The target was transcription elongation factor GreA, a bacterial protein that helps stalled RNA polymerase resume transcription. The site spanned helices, strands and loops, mixing hydrophobic patches with polar and charged side chains.

Target sequence, possibly one domain of the protein: MKEIPVLEKLREEVKKIERELRVELPKELQKAAAHGDLRENAEYQAAKERQSYLNARLVHLTQRINALSSIRLEDIPKDRVAFGSKVYLEDTETGREVVYELVTPEEVEPKEGKISVSSPIGRALLGKQEGDVVTIHLPSGIKEYEVCRIETLHDILREDL

Starting design, an 81-residue minibinder: SEEIINIDAIYAVLGPDGEMSRSESLRKLEEYKEGFSGDEDMAELYEAAIDEVSSLDDETFEELREEAEEIVNEEFIESFR

Folding the sequences together gives this model.
């Protein structure tokens, strides 16, 4: 099974949204409509707004699921930082070690060092190789990290021979 | 993009949901900032995002949120190359 774990989470969210759209909201709309003029019915309008929101979210989640489903493990670089990489960094001034794992926005987990690939730090790390120096522009100033070690998604999944 | 330095921090809160209010988004960003309290660099980035979102009106926020979703989707796909 080479499916990225986040796909299961996203598909479950889609199922929840589809059920709300198919089952719960129609009941709310029908109940609210029984109270009279639909244009002046606050309950009906709130349900319609919720419906619009859930439809938009469904479109976005479906797009992300399609994108993630099309990704093959062999297409992920093995020799540089990419999605799913665990990157070991050293602050060039202090020598402190920092470890980040580059994940999807939905998987961000601060306590585990999981940052989005699209964050400023994540973007600065993408494509880097071991030994590279990465410059991060913070509001407080410039921060410099050396890439000491990269564990690619391949390394993490441990497909032994 | 040049518009928001922490666009993905905003997207991490808003992108998949698409319709969180500005105030709900600010609350989520505060949660992430606190979660990174042991990582001053990441915490500083989320604080900058909070400041930026706080300075916006609701209409501009909604436009930037939609733009952030597009950008993050494009960059996410590129991260596999």
């Amino acid at each position: 099974m080479k499916e990225i774990p986040v796909l299961e989470k996203l598909r479950e969210e889609v199922k929840k949204i589809e059920r709300e759209l198919r089952v719960e909201l129609p009941k709310e709309l029908q109940k609210a409509a029984a109270h009279g003029d639909l244009r002046e019915n606050a309950e009906y309008q709130a349900a319609k707004e919720r419906q619009s929101y859930l439809n938009a979210r469904l479109v976005h989640l479906t797009q992300r699921i399609n994108a993630l489903s099309s990704i093959r493990l062999e297409d992920i670089p093995k020799d540089r930082v990419a999605f799913g990489s665990k990157v070991y960094l050293e602050d060039t001034e202090t020598g402190r070690e920092v470890v980040y794992e580059l994940v999807t926005p939905e998987e961000v987990e601060p306590k585990e060092g999981k940052i989005s690939v699209s964050s400023p730090i994540g973007r600065a790390l993408l494509g880097k190789q071991e030994g590279d120096v990465v410059t991060i522009h913070l509001p407080s100033g410039i921060k410099e990290y050396e890439v000491c070690r990269i564990e690619t998604l391949h390394d993490i999944l441990r497909e032994d021979l | 993009s040049e518009e928001i330095i922490n666009i993905d921090a905003i997207y991490a809160v808003l992108g998949p949901d698409g319709e969180m209010s500005r105030s709900e988004s600010l609350r989520k960003l505060e949660e992430y900032k606190e979660g990174f309290s042991g990582d001053e660099d990441m915490a500083e980035l989320y604080e900058a995002a909070i400041d930026e979102v706080s300075s916006l009106d609701d209409e501009t926020f909604e436009e930037l949120r939609e733009e952030a979703e597009e950008i993050v989707n494009e960059e996410f796909i590129e991260s596999f190359r």

All structures and outcomes here were computed, and no affinity was measured. Each variant was made from the best design so far, called the parent, and compared with it. Edited positions always belong to the binder.

The first variant combined G to I at position 35, D to I at position 41 and V to T at position 72. G35 had grazed target P110 and K111, D41 had formed a salt bridge with target K143 and a hydrogen bond to Y145, and V72 had rested against target S118. The predicted effect was reduced binding. I35 met target K111 and I41 reached target I121, but both polar bonds were lost and T72 hardly reached S118. Those losses may have outweighed the added packing, although no edit was isolated.

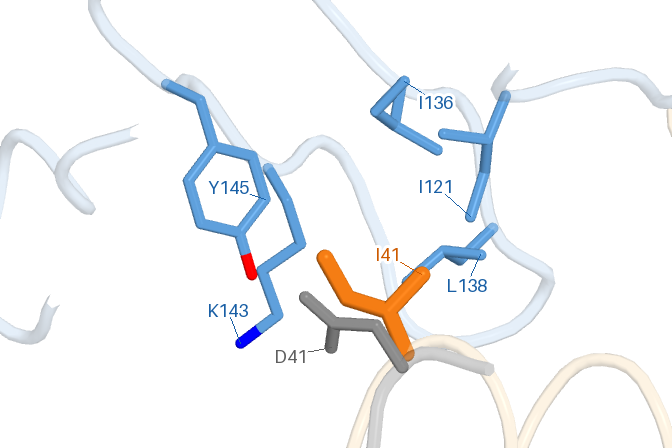
D to I at position 41, with the old side chain gray, the new one orange, and target I121, L138, K143 and Y145 blue. The close-ups each come from a single predicted structure, whose polar contacts are dashed; the discussion ignores those that don't recur across predictions.

E to K at position 19 reversed the charge of a loop residue that had brushed target S52, Y53 and A56. The modelled interaction kept about the strength of the parent's. K19 made no lasting contact, suggesting that this peripheral charge mattered little.

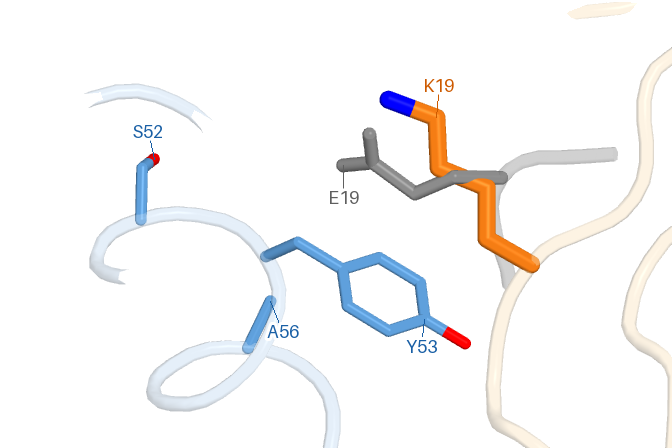
E to K at position 19, with target S52, Y53 and A56.

The next variant carried I to L at position 5, G to I at position 35 and L to F at position 45. I5 had made no stable contact, G35 had skimmed target P110 and K111, and L45 had sat against target P120, I121 and L138. Predicted binding deteriorated sharply. The binder could not be placed reliably, so its new contacts were unknown. F45 may have overfilled the hydrophobic patch, but the other edits could also have been responsible.

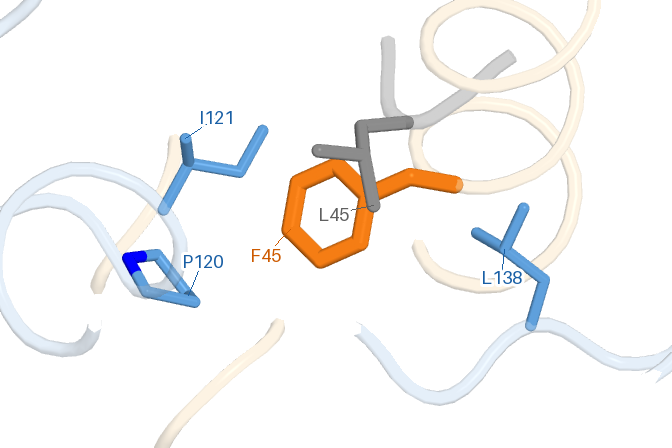
L to F at position 45, with target P120, I121 and L138.

N to Q at position 6, F to L at position 76 and S to R at position 79 were tested together. N6 had lain clear of the target, F76 had contacted target L68, I71, F83 and T104, and S79 had touched target L126. This binder was predicted to perform like the parent. Q6 stayed clear, L76 made only light contacts, and R79 kept L126 while approaching the like charge of target R123. Binder F80 gained target A82, which perhaps offset these drawbacks.

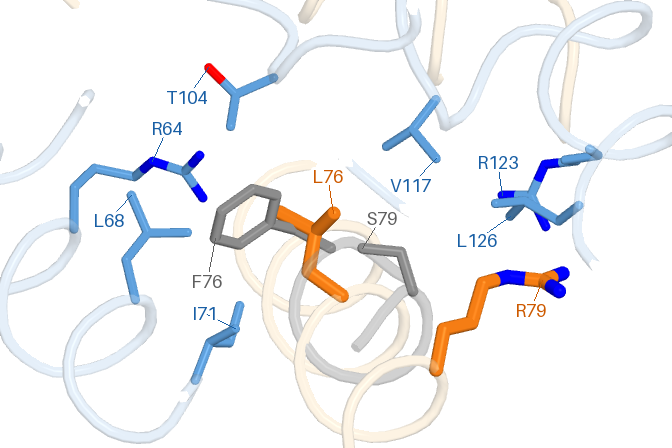
F to L at position 76 and S to R at position 79, with target L68, I71, T104, R123 and L126.

S to A at position 79 removed the hydroxyl from the residue beside target L126. The computed interaction was preserved. A79 kept that contact, as arginine had, so it apparently needed no particular side chain.

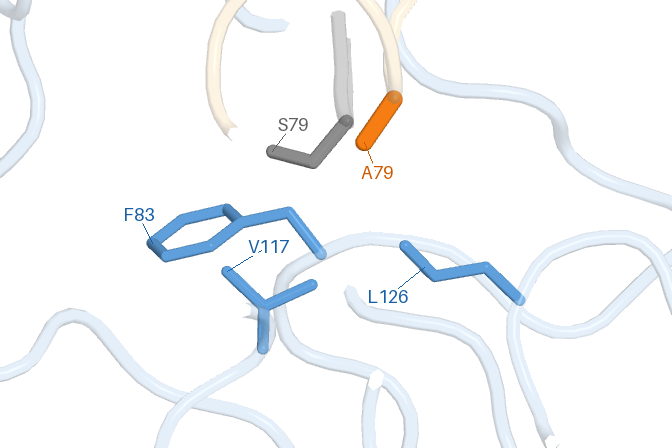
S to A at position 79, with target F83, V117 and L126.

E to D at position 69 shortened a helix 4 side chain that had hydrogen-bonded to target H60. The prediction was essentially unchanged binding. D69 kept the bond, suggesting that either acid could reach, although binder M42 lost contact with target I115.

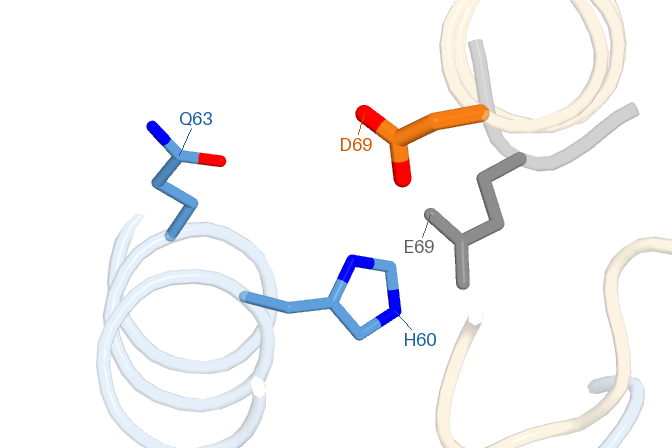
E to D at position 69, with target H60 and Q63.

E to T at position 75 replaced a helix 4 residue that had formed a salt bridge with target R123. The modelled interaction gained strength, and this variant became the parent. T75 lay against target S118 and R123. Binder F76 and S79 gained target V6 and F83, respectively, and the backbone of binder G18 bonded to target Y53. The compact threonine may have let the helix seat more closely, repaying the lost salt bridge.

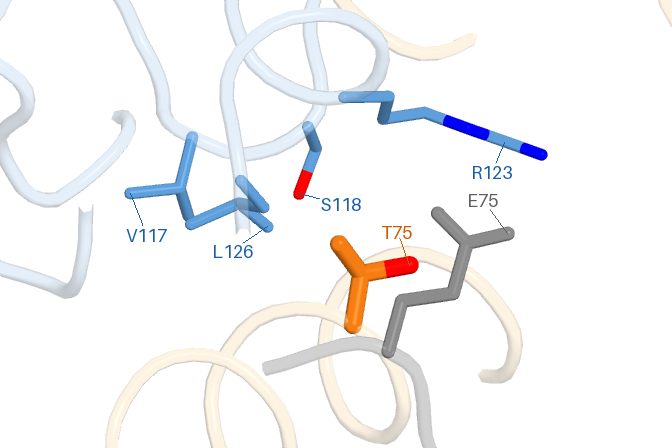
E to T at position 75, with target V117, S118, R123 and L126.

Three edits followed: A to E at position 12, P to E at position 16 and G to P at position 18. A12 had lacked a steady partner, P16 had just reached target E106, and G18 had made the backbone bond to target Y53. Predicted binding improved greatly, and all three edits were carried forward. The pose shifted, with E12 against target S118 and S119, E16 touching target P105 and hydrogen-bonding to S116 and S118, and P18 against target A56 and H60. The binder's N-terminus also engaged the target strand bearing T135 and H137, while some contacts of binder Y32, M42 and L45 lapsed. A carboxylate suits serine hydroxyls and proline can stiffen a loop, but the credit could not be divided.

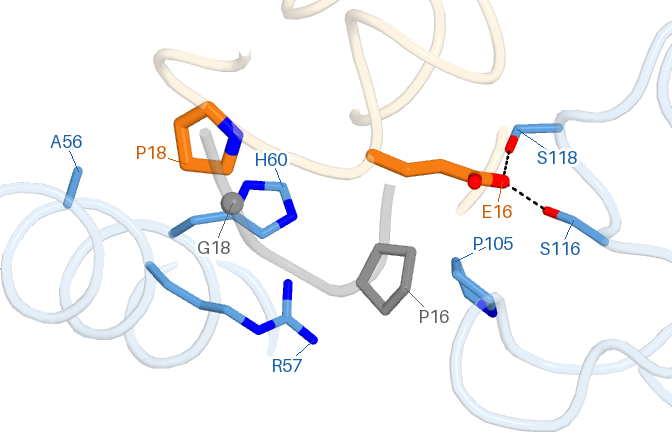
P to E at position 16 and G to P at position 18, with the old binder laid onto the new pose beside target A56, H60, P105, S116 and S118.

Another variant joined E to V at position 16, E to D at position 44 and R to M at position 81. E16 had bonded to target S116 and S118, E44 to the side chain and backbone of target S140, and R81 through its backbone to target R80. This binder fell far below the parent in the prediction. The replacements made only glancing contacts, and the N-terminus loosened. Valine offers no side-chain hydrogen bond and aspartate may have been too short, so the lost bonds plausibly cost the design together.

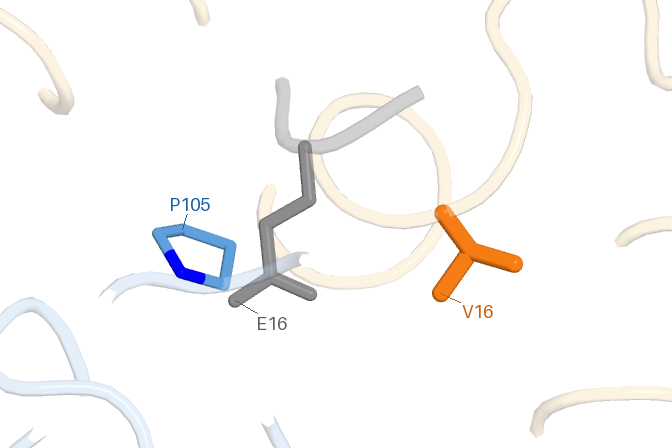
E to V at position 16, with the old binder laid onto the new pose beside target P105.

E to Q at position 3 was combined with P to R at position 18 and F to L at position 80. E3 had touched target H137, P18 had met target A56 and H60, and F80 had nestled among target I4, V6, L68, I71, I76 and F83. The computed interaction was weakened. Q3 lost its contact, R18 hydrogen-bonded to H60, and L80 retained only I71 and F83. The N-terminal backbone bonds to target T135 and H137 also disappeared. Their loss and an underfilled pocket were both possible causes.

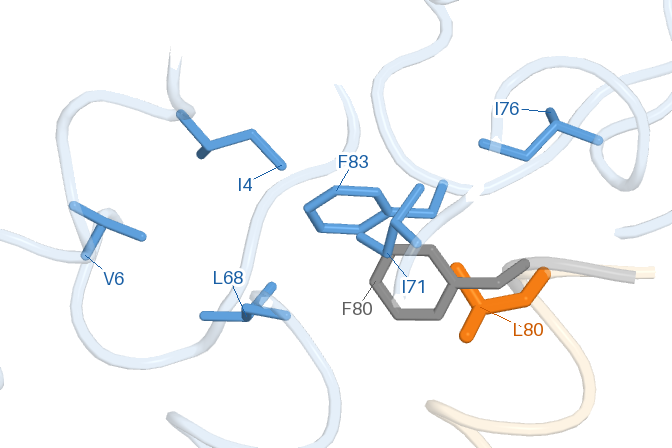
F to L at position 80, with target I4, V6, L68, I71, I76 and F83.

G to V at position 35 altered a helix 2 residue whose backbone now bonded to that of target K111. The predicted effect was much poorer binding. V35 touched target P110, but the backbone bond was gone, as were bonds from binder E16 and D17 to target S116 and Y53. A branched side chain probably obstructed the close approach that glycine allowed, consistent with both earlier variants bearing I35.

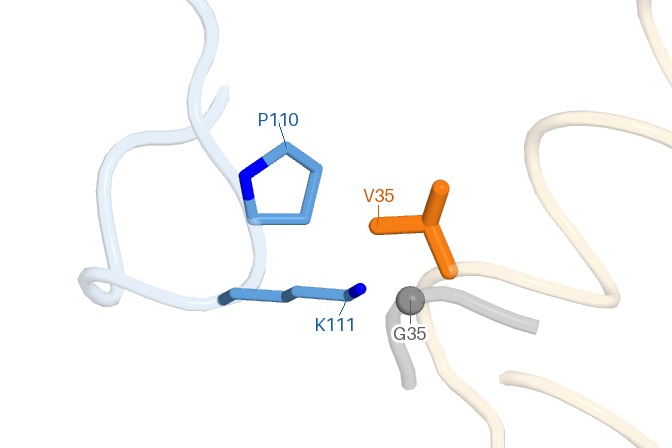
G to V at position 35, with target P110 and K111.

The following edits were A to I at position 9, T to S at position 75 and F to H at position 76. A9 had contacted target P120, T75 target R123, and F76 target L10, R64, L68 and T104. The modelled interaction lost much of the parent's strength. I9 added target S119, while S75 and H76 hydrogen-bonded to target R123 and R64, respectively, but binder I4 lost target P120 and I121. Bulk at position 9 may have displaced the N-terminus, or histidine may have suited its largely nonpolar surroundings poorly.

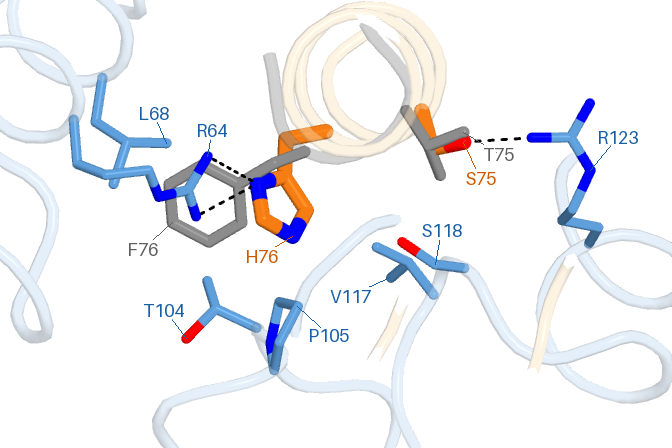
F to H at position 76 and T to S at position 75, with target R64, L68, T104, S118 and R123.

Y to F at position 32 removed the hydroxyl from a ring resting on target V108. Predicted binding deteriorated. F32 kept V108 and added target P110, while binder E3, E16 and F76 lost contacts with target H137, S116 and L10, respectively. The hydroxyl had shown no bond to the target, so the local contacts did not explain the result.

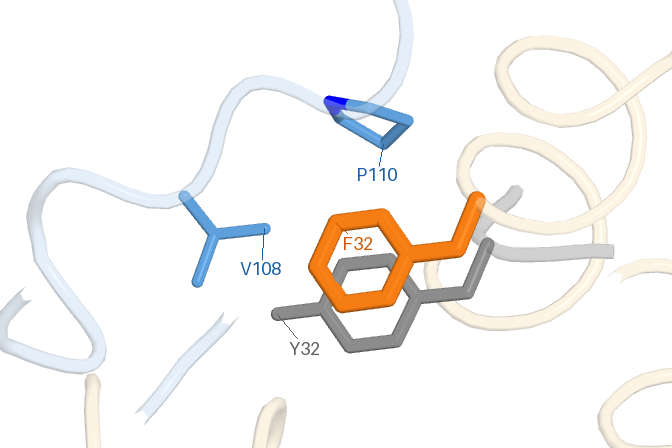
Y to F at position 32, with target V108 and P110.

A to V at position 9 came with Y to S at position 32 and M to I at position 42. A9 had touched target P120, Y32 target V108, and M42 target I121 and I136. This binder was predicted to underperform the parent by a wide margin. V9 kept P120, S32 lost contact, and I42 reached only I121. Binder I4 again lost part of its hold. Reduced hydrophobic coverage and crowding at position 9 may both have contributed.

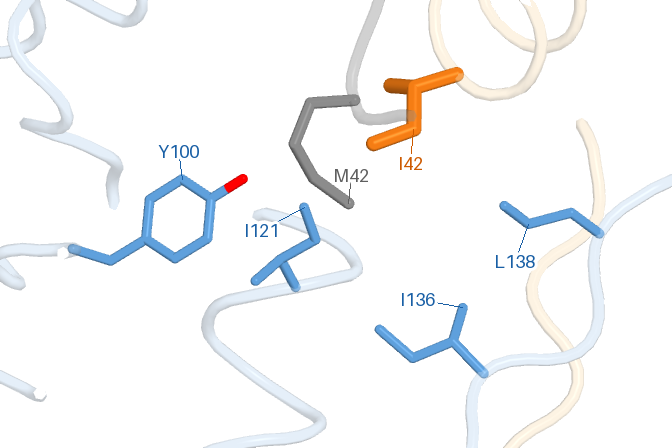
M to I at position 42, with target Y100, I121, I136 and L138.

D to Y at position 8 replaced a helix 1 residue that had touched target P120 and formed a salt bridge with R123. The computed interaction was preserved, and the parent was retained. Y8 lay against both residues and hydrogen-bonded to R123, apparently substituting for the charge pair. Bonds from binder E2 to target T135 and binder E16 to target S116 lapsed, suggesting that neither was indispensable.

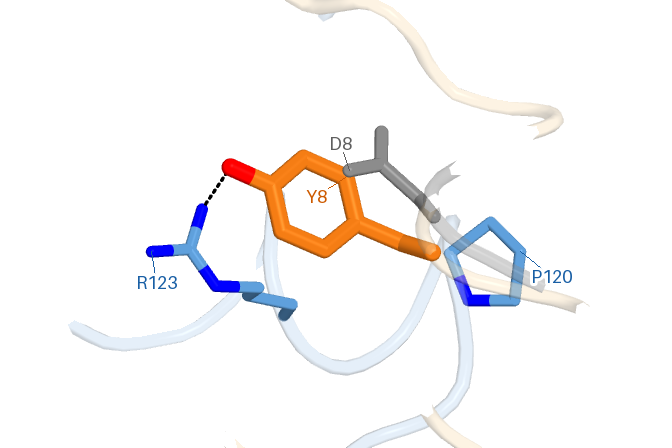
D to Y at position 8, with target P120 and R123.

The best design overall carried E12, E16, P18 and T75. Its interface was modelled with confidence, and it was predicted to bind far better than the starting design.

Final sequence: SEEIINIDAIYEVLGEDPEMSRSESLRKLEEYKEGFSGDEDMAELYEAAIDEVSSLDDETFEELREEAEEIVNETFIESFR

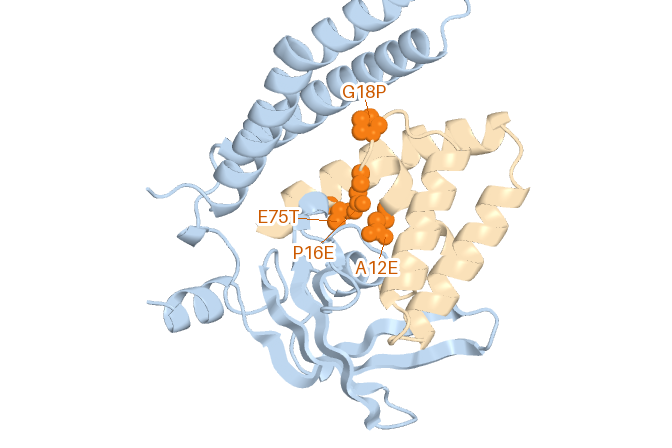
The final complex, with the target pale blue, the binder pale orange and the side chains that differ from the start as orange spheres.

For this target, the predictions favored hydrophobic patches covered by side chains of suitable size and bordered by hydrogen bonds. Binder I4, M42 and L45 covered the patch formed by target P120, I121, I136 and L138, while binder F76 and F80 occupied the region around target L68. Polar support came from binder E16 at target S116 and S118, binder D41 at target Y145, binder E44 at target S140, and the N-terminal backbone along target T135 and H137. Binder E12 and P18 were favored as a set with E16.

Single edits gave the firmest guidance, favoring threonine over glutamate at binder position 75, glycine over valine at 35 and tyrosine over phenylalanine at 32. Positions 8, 19, 69 and 79 tolerated the replacements tried, and salt bridges to target R123 appeared replaceable. Less certainly, because the edits were grouped, the predictions argued against added bulk at binder positions 9 and 45, shorter side chains at 42, 44 and 80, histidine at 76, and nonpolar replacements for the acids at 16 and 41.